Student: A methionine on one of the target's helices sits ringed by hydrophobic binder side chains. The target is a bacterial cyclic nucleotide-binding protein: MNPAELFRQETGALHLAPGDSLFREGDKGDKMYVLLEGEMEILLGDFVLETVGQGALIGEMALIDKSPRTASAVAKTSCRLAEIDRRRFHFLVQQTPHFATHVMKTLADRLRQMNAVAAAR

The starting design is a 68-residue minibinder: SPSPAEIMAERISSALLNFIALVIEKAEGKEKETLEILKDFFESVKPDLSSNWASRIKKAIDDFEASI

Backbone model:
């Protein structure tokens, strides 16, 4: 299931303009996001790790690890995002069977991407 | 020193393991047992995080999802 579909009618969506920072590496993080429209870049330092589009999960690692943001997230285009706070995150993990597997698959896919980028050096 | 991709791969692999543990905490019955097997498998292969092992982890997650 694409989590953007869970939030398609979201009326309280966060809006970003191109170049706006959703968060920076090292920031405290207590929310994750679902990209509803637009494209975002995920960066470590100045290195663009990934460009993500509609349906992407952003910022879930800080919730999982209870840690500072591990990367920066910057709007490449105008973006609309749904916000998921820590309480809703835990609720969705427990009460929405495919949310948890979607988070797992997102992380596994990103791991495969990072390994491929690392191997290409 | 590790590349940005290598740094992020290590962080992602740790987060995936931690997330599976979180889901196990909330799960019961067969789902819990299947998730524990998945976690043990991931822990056994984590030191060798080649693209082959990452693909096998994704397949194991897909198989778990199909079982629920």
């Amino acid at each position: 299931m694409n989590p953007a579909e869970l939030f398609r009618q979201e009326t309280g969506a966060l809006h970003l303009a191109p170049g706006d920072s959703l968060f920076r590496e090292g920031d405290k993080g207590d929310k994750m996001y679902v990209l509803l429209e637009g494209e975002m870049e995920i960066l470590l330092g100045d290195f663009v790790l990934e460009t993500v589009g509609q349906g992407a999960l952003i910022g879930e690692m800080a919730l999982i690890d209870k840690s500072p943001r591990t990367a920066s997230a910057v709007a490449k285009t105008s973006c609309r995002l749904a916000e998921i706070d820590r309480r809703r995150f835990h609720f969705l993990v427990q009460q929405t069977p495919h949310f948890a597997t979607h988070v797992m698959k997102t992380l596994a896919d990103r791991l495969r991407q990072m390994n491929a980028v690392a191997a290409a050096r | 020193s590790p590349s940005p991709a290598e740094i992020m791969a290590e962080r992602i692999s740790s987060a995936l393991l931690n997330f599976i543990a979180l889901v196990i905490e909330k799960a019961e019955g067969k789902e819990k047992e299947t998730l524990e097997i998945l976690k043990d498998f991931f822990e056994s292969v984590k030191p060798d995080l080649s693209s082959n092992w990452a693909s096998r982890i994704k397949k194991a997650i897909d198989d778990f999802e199909a079982s629920i």

How does it fit around that methionine?

Tutor: That is the target's Met104, touched by Leu16, Phe19, Ile20 and Val23 from the binder's first helix and Ile61 from its third. All structures and binding outcomes here are computed, and only experiments could confirm them.

Student: With K58R, is binding tightened or loosened?

Tutor: Tightened, by the look of the prediction. Lys58, in the binder's third helix, lies against the target's Ala108, Asp109 and Arg112. Arginine reaches Asp109 with a salt bridge, which probably outweighs having the target's positive Lys105 and Arg112 nearby. This becomes the best design so far.

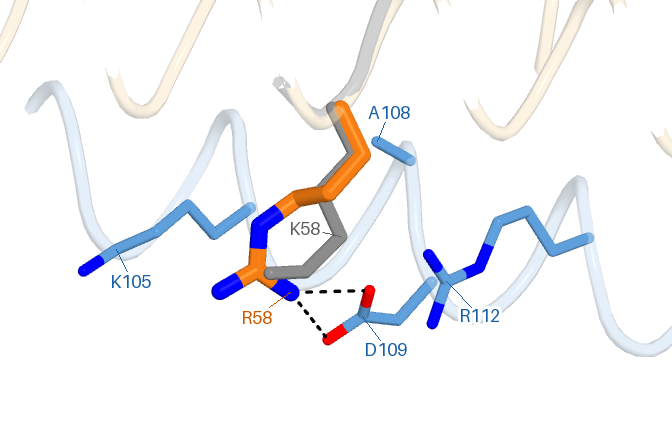
K58R, with the old side chain in gray, the new one in orange, and target Lys105, Ala108, Asp109 and Arg112 in blue. Throughout, dashed lines are the polar contacts of just the one model drawn; a bond that most other predictions lack is treated as absent in the text.

Student: Is binding preserved, improved or reduced following I7V?

Tutor: Preserved, as modelled. Near the start of the first helix, the smaller valine still meets the target's Leu44. The binder's Pro4 loses touch with that leucine at no evident cost. The edit isn't carried forward.

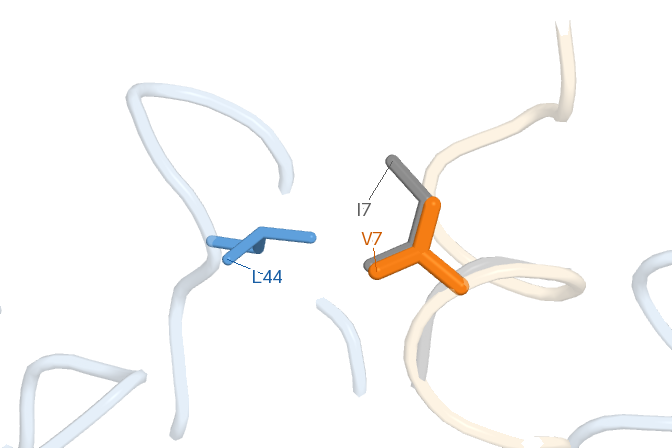
I7V beside target Leu44.

Student: Characterise the binding outcome of R11A.

Tutor: Unchanged predicted binding. Arg11, in the first helix, rests on the target's Thr70 and hydrogen-bonds to its backbone, whereas alanine only grazes the surface. That bond seems dispensable, though Arg11 stays.

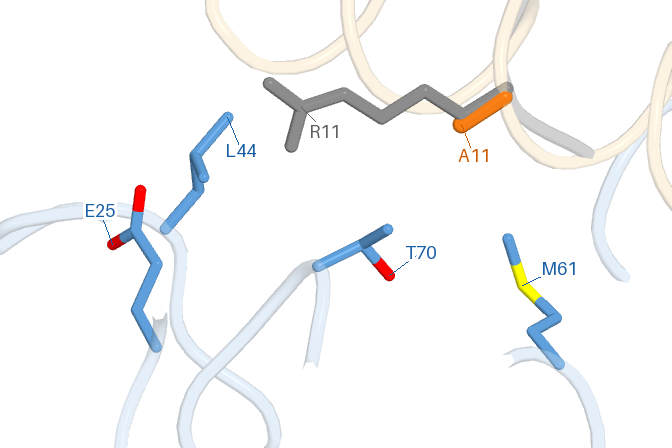
R11A near target Glu25, Leu44, Met61 and Thr70.

Student: Would you keep N18K+R58V or drop it?

Tutor: Drop it; predicted binding suffers. In the first helix, Lys18 touches the target's Asp65 without the hydrogen bond that Asn18 makes. Val58 reaches only the target's Ala108, giving up the Asp109 salt bridge. Either loss could be responsible.

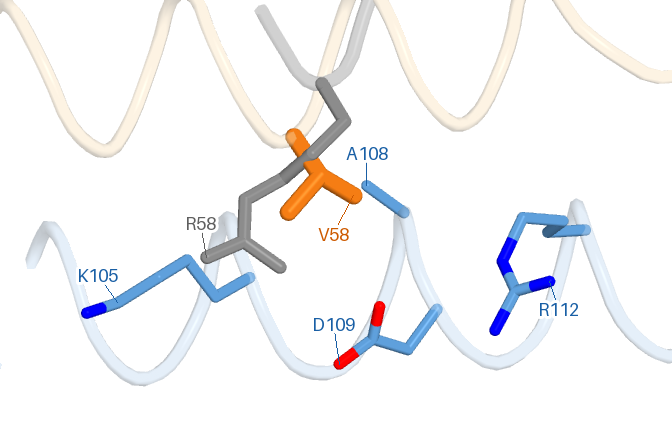
R58V with target Lys105, Ala108, Asp109 and Arg112.

Student: Does W53V tighten binding or loosen it?

Tutor: Seemingly neither, in the model. Trp53, in the third helix, leans on the target's Leu111, while valine finds no lasting contact. The large ring appears to add little, but the best design so far stands.

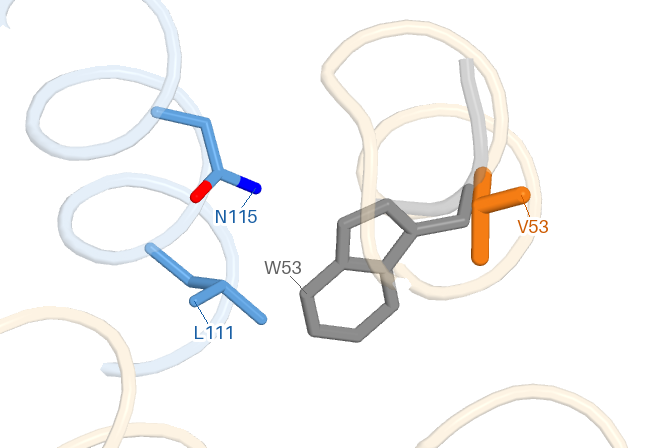
W53V near target Leu111 and Asn115.

Student: Is binding preserved, improved or reduced with A9K+R58P?

Tutor: Greatly reduced, by prediction. Ala9, in the first helix, hardly reaches the target, while lysine touches its Leu111 and hydrogen-bonds to Asn115. Pro58, however, forfeits the salt bridge, and proline lacks the backbone NH that a helix needs. I suspect the proline, though the edits aren't separated.

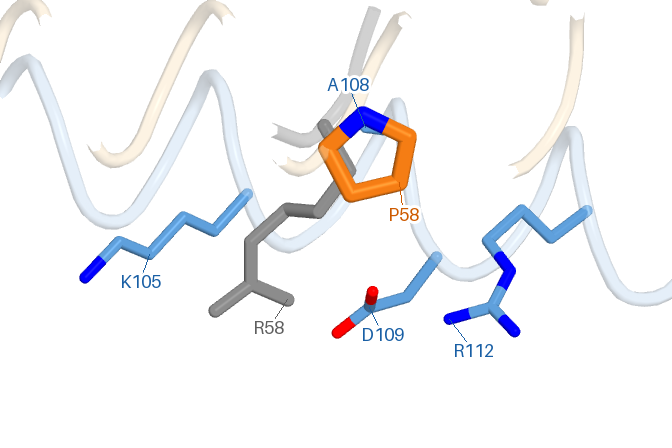
R58P with target Lys105, Ala108, Asp109 and Arg112.

Student: How would you characterise A15S?

Tutor: Binding is computed to be unchanged. Serine keeps this first-helix position against the target's Met61 and adds a hydrogen bond to Asp65. That bond may merely repay the cost of taking water from the hydroxyl. Ala15 stays.

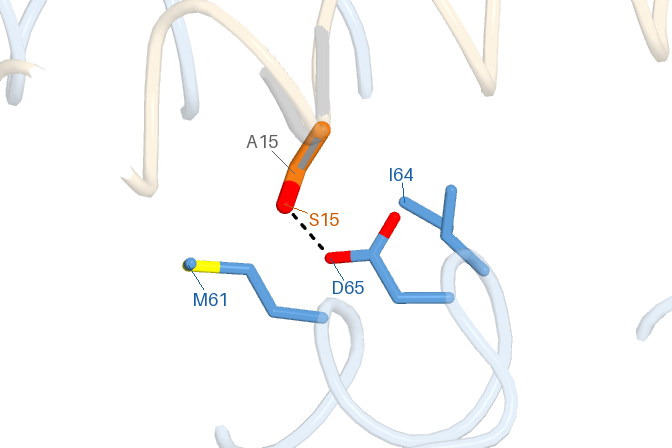
A15S beside target Met61, Ile64 and Asp65.

Student: Keep or drop L16M+L22Q?

Tutor: Drop it; modelled binding weakens. Both sit in the first helix. Met16 covers the target's Met104, Leu107 and Ala108, as leucine does. Gln22 trades packing on the target's His90 for a hydrogen bond to the Ile64 backbone. Methionine's flexibility or glutamine's polarity might suit this largely hydrophobic surface less well.

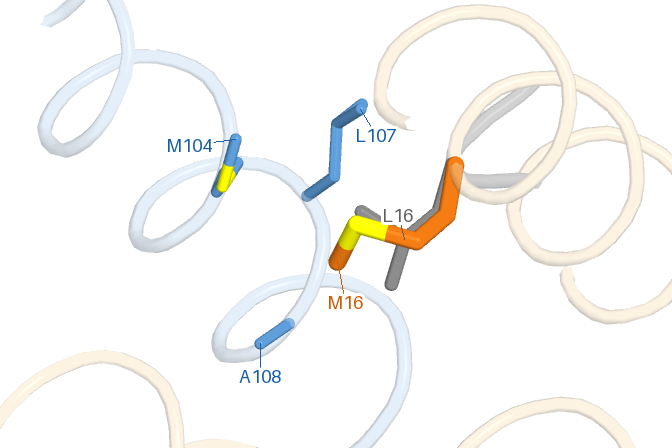
L16M against target Met104, Leu107 and Ala108.

Student: With M8Q+R58K, is binding tightened or loosened?

Tutor: Loosened, the prediction suggests. Met8, in the first helix, spans the target's Leu49, Thr70 and Met114. Glutamine hydrogen-bonds to Thr70 but leaves Leu49, and the binder's Pro4 and Ile7 lose their packing on the neighbouring strands. Lys58 undoes the earlier gain, so Gln8's own cost is uncertain.

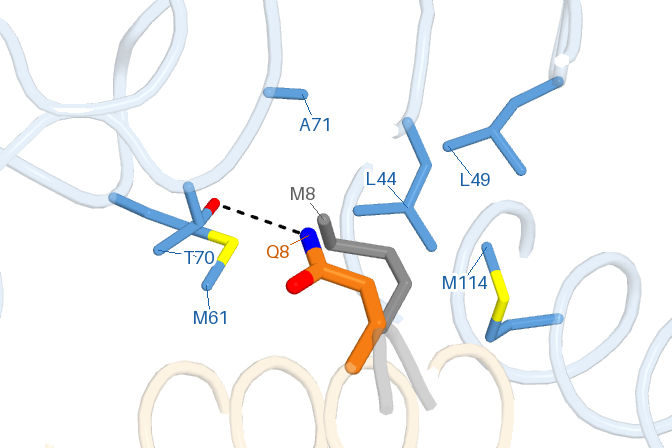
M8Q among target Leu44, Leu49, Met61, Thr70 and Met114.

Student: Does I61L preserve, improve or reduce binding?

Tutor: It is predicted to reduce it. Leucine retains this third-helix contact with the target's Met104 and also touches Lys105, which gains a salt bridge from the binder's Asp62. The contacts don't explain the decline; isoleucine's branching may simply fit better.

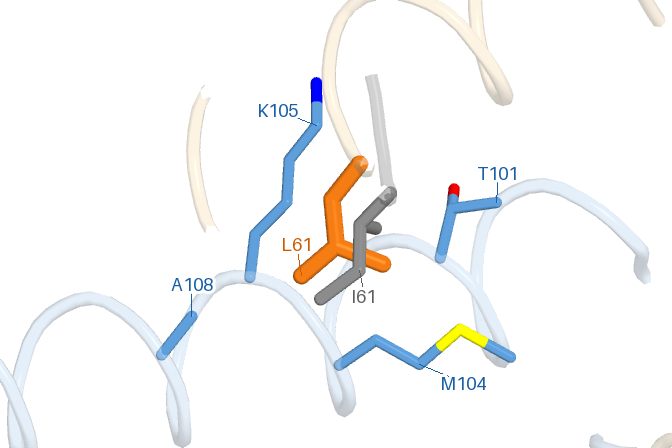
I61L near target Thr101, Met104, Lys105 and Ala108.

Student: Characterise the outcome of A9S+L22Y.

Tutor: No change in expected binding. Ser9 hydrogen-bonds to the target's Asn115, and Tyr22 to His90 while also reaching Val93. Meanwhile the binder's Leu16 and Ile20 slip off Met104, and its Leu38 and Phe41 move in. Gains and losses may cancel, and neither edit is adopted.

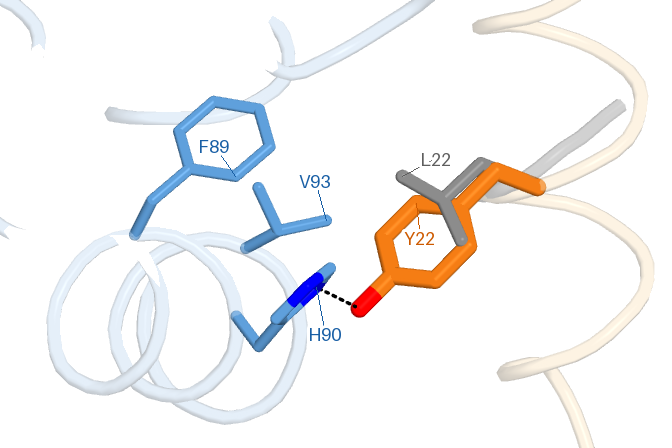
L22Y beside target Phe89, His90 and Val93.

Student: Would you keep P4D+E65Y?

Tutor: Drop it; predicted binding suffers badly. Pro4 opens the first helix against the target's Leu44 and Phe47, and charged aspartate keeps only Leu44. Glu65, late in the third helix, hydrogen-bonds to the target's His98 and Thr101 and pairs with Lys105. Tyrosine loses those bonds, gaining one to the target's Met1 backbone. Both edits plausibly hurt.

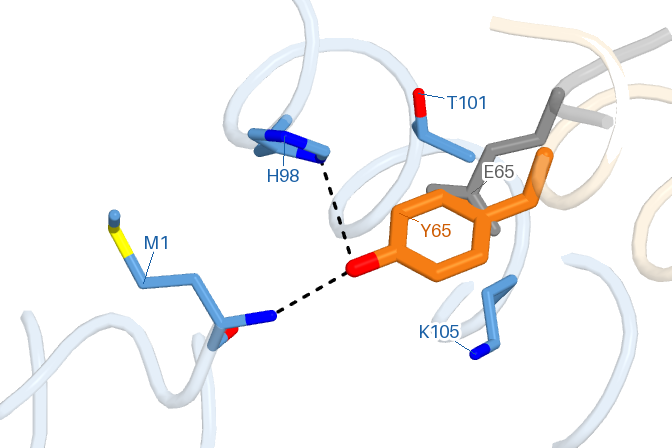
E65Y with target Met1, His98, Thr101 and Lys105.

Student: Is binding tighter or looser with S3T?

Tutor: Apparently neither, as computed. Ser3, just ahead of the first helix, touches the target's terminal Arg121, and threonine has no consistent partner. This edge contact seems to matter little. Ser3 remains.

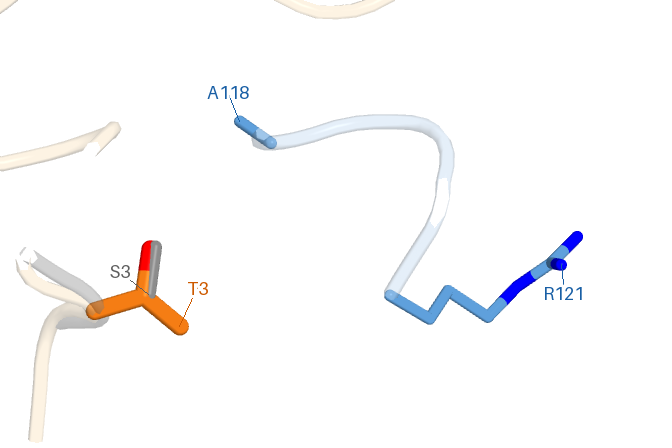
S3T near target Ala118 and Arg121.

Student: Following E6Y+I61D, is binding preserved, improved or reduced?

Tutor: Sharply reduced in the prediction, with no reliable arrangement of the complex from which to read new contacts. Beforehand, Glu6 in the first helix only brushes the target's Ala118, while Ile61 rests on Met104. Forcing a charge against that methionine is the likelier problem, but that is inference.

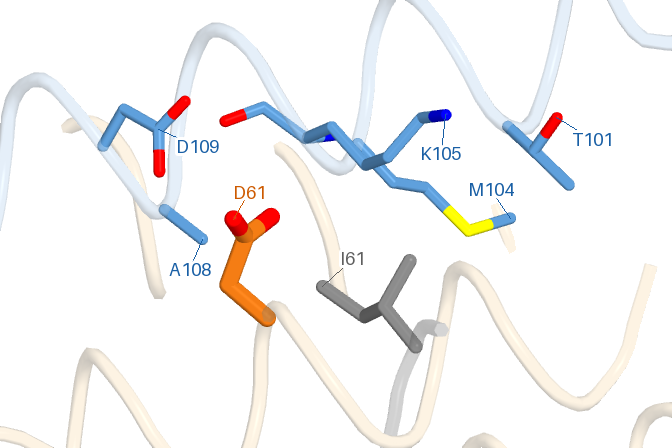
I61D laid onto the earlier design's pose, near target Thr101, Met104, Lys105, Ala108 and Asp109.

Student: Characterise the binding outcome of L38W+S50T.

Tutor: Impaired binding, as modelled. Leu38, in the second helix, skims the target's Met104, and Ser50, in the following loop, skims Asn115. Neither replacement holds a contact, and the binder's Ile20 leaves Met104. Bulky tryptophan might disturb the binder's own packing, but the contacts settle little.

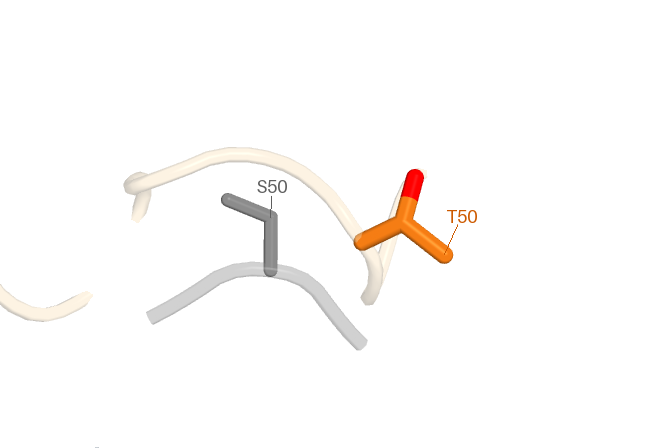
S50T, with no target residue close enough to draw.

Student: Keep or drop E65I?

Tutor: Drop it; binding is expected to weaken. Isoleucine still touches the target's Thr101 but cannot make glutamate's hydrogen bonds or its salt bridge with Lys105. Tyrosine loses the same interactions, which suggests that this polar spot prefers a carboxylate.

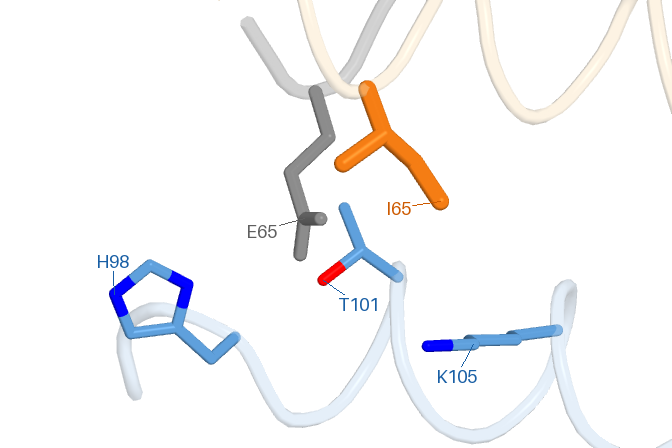
E65I beside target His98, Thr101 and Lys105.

Student: With W53F+A60V, is binding tightened or loosened?

Tutor: Tightened, going by the prediction. Phe53 keeps the contact with the target's Leu111, while position 60, also in the third helix, has no stable contact before or after. The binder's Leu22 gains the target's Val93, Lys30 hydrogen-bonds to the Gln94 backbone, and Ile37 meets Pro97, although Ile20 and Val23 leave Met104 and Lys26 leaves Val93. The binder may be settling differently, and neither edit can take sole credit. Both join Arg58 in the best design so far.

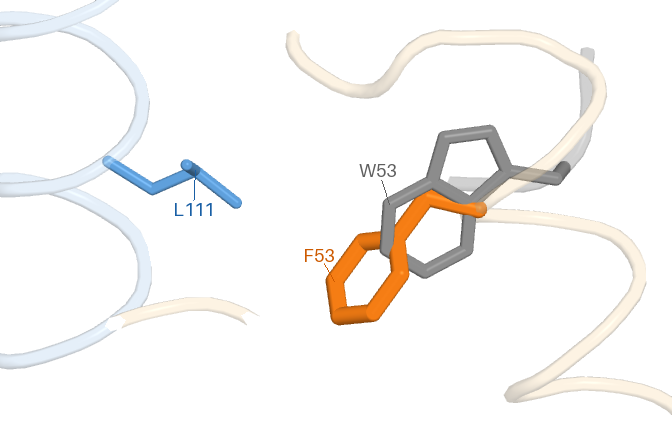
W53F beside target Leu111, with the old binder laid onto the new pose.

Student: Is binding preserved, improved or reduced following A21K?

Tutor: Reduced, as computed. Neither side chain at this first-helix position stays in touch with the target. Yet the newly gained contacts with the target's Val93, Gln94 and Pro97 vanish, while the binder's Val23 returns to Met104. The effect is presumably indirect, and Ala21 stays.

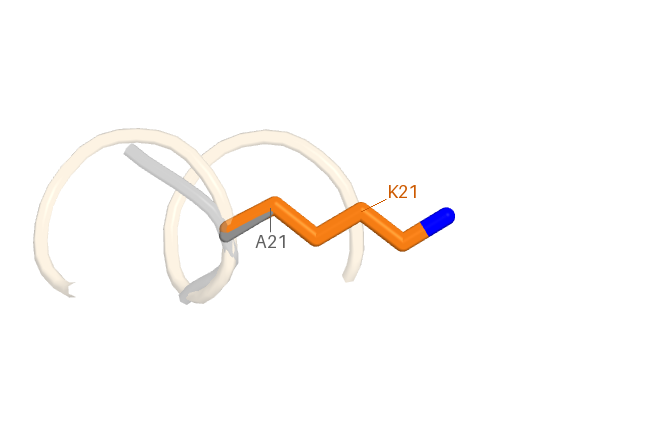
A21K, with no target residue close enough to draw.

Student: Which design is best overall?

Tutor: The one carrying W53F+K58R+A60V. It is predicted to bind far better than the start, with a confidently modelled interface: SPSPAEIMAERISSALLNFIALVIEKAEGKEKETLEILKDFFESVKPDLSSNFASRIRKVIDDFEASI

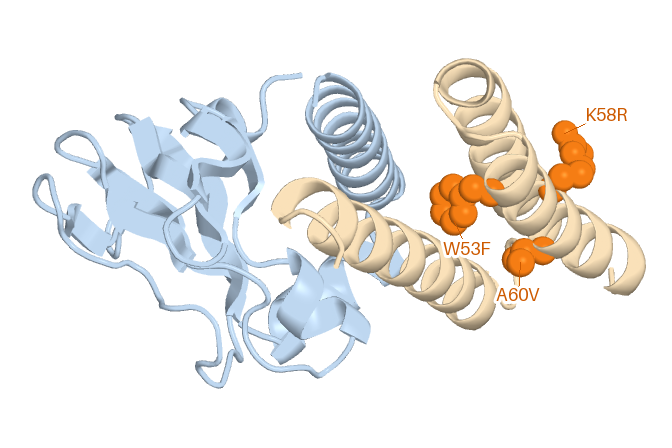
The whole final complex, with the target pale blue, the binder pale orange, and side chains that differ from the start as orange spheres.

Student: So what does this target want from a binder?

Tutor: The predictions favor a long hydrophobic helix face. The binder's Pro4 and Met8 cover the target's strand residues Leu44, Phe47 and Leu49. Its Ile12, Leu16 and Phe19 lie along the target's helices around Met61, Met104, Leu107 and Leu111, with Phe19 also reaching Phe89 and Val93. Ile12 and Phe19 are never edited, so their importance is inferred from contacts. The binder's Leu38 and Phe41 add cover on Met104, and its Asn18 hydrogen-bonds to Asp65.

On the binder's third helix, the comparisons favor arginine at 58 for the target's Asp109, glutamate at 65 for Lys105, isoleucine at 61 for Met104, and Phe53 together with Val60. Binder positions 3, 7, 11 and 15 tolerate the smaller or similar side chains tried.

The predictions argue against removing those salt bridges and, less certainly since the edits come in pairs, against proline within a helix or charges on hydrophobic patches. An added hydrogen bond need not help, and even a position away from the target, such as the binder's Ala21, can carry a predicted cost when changed.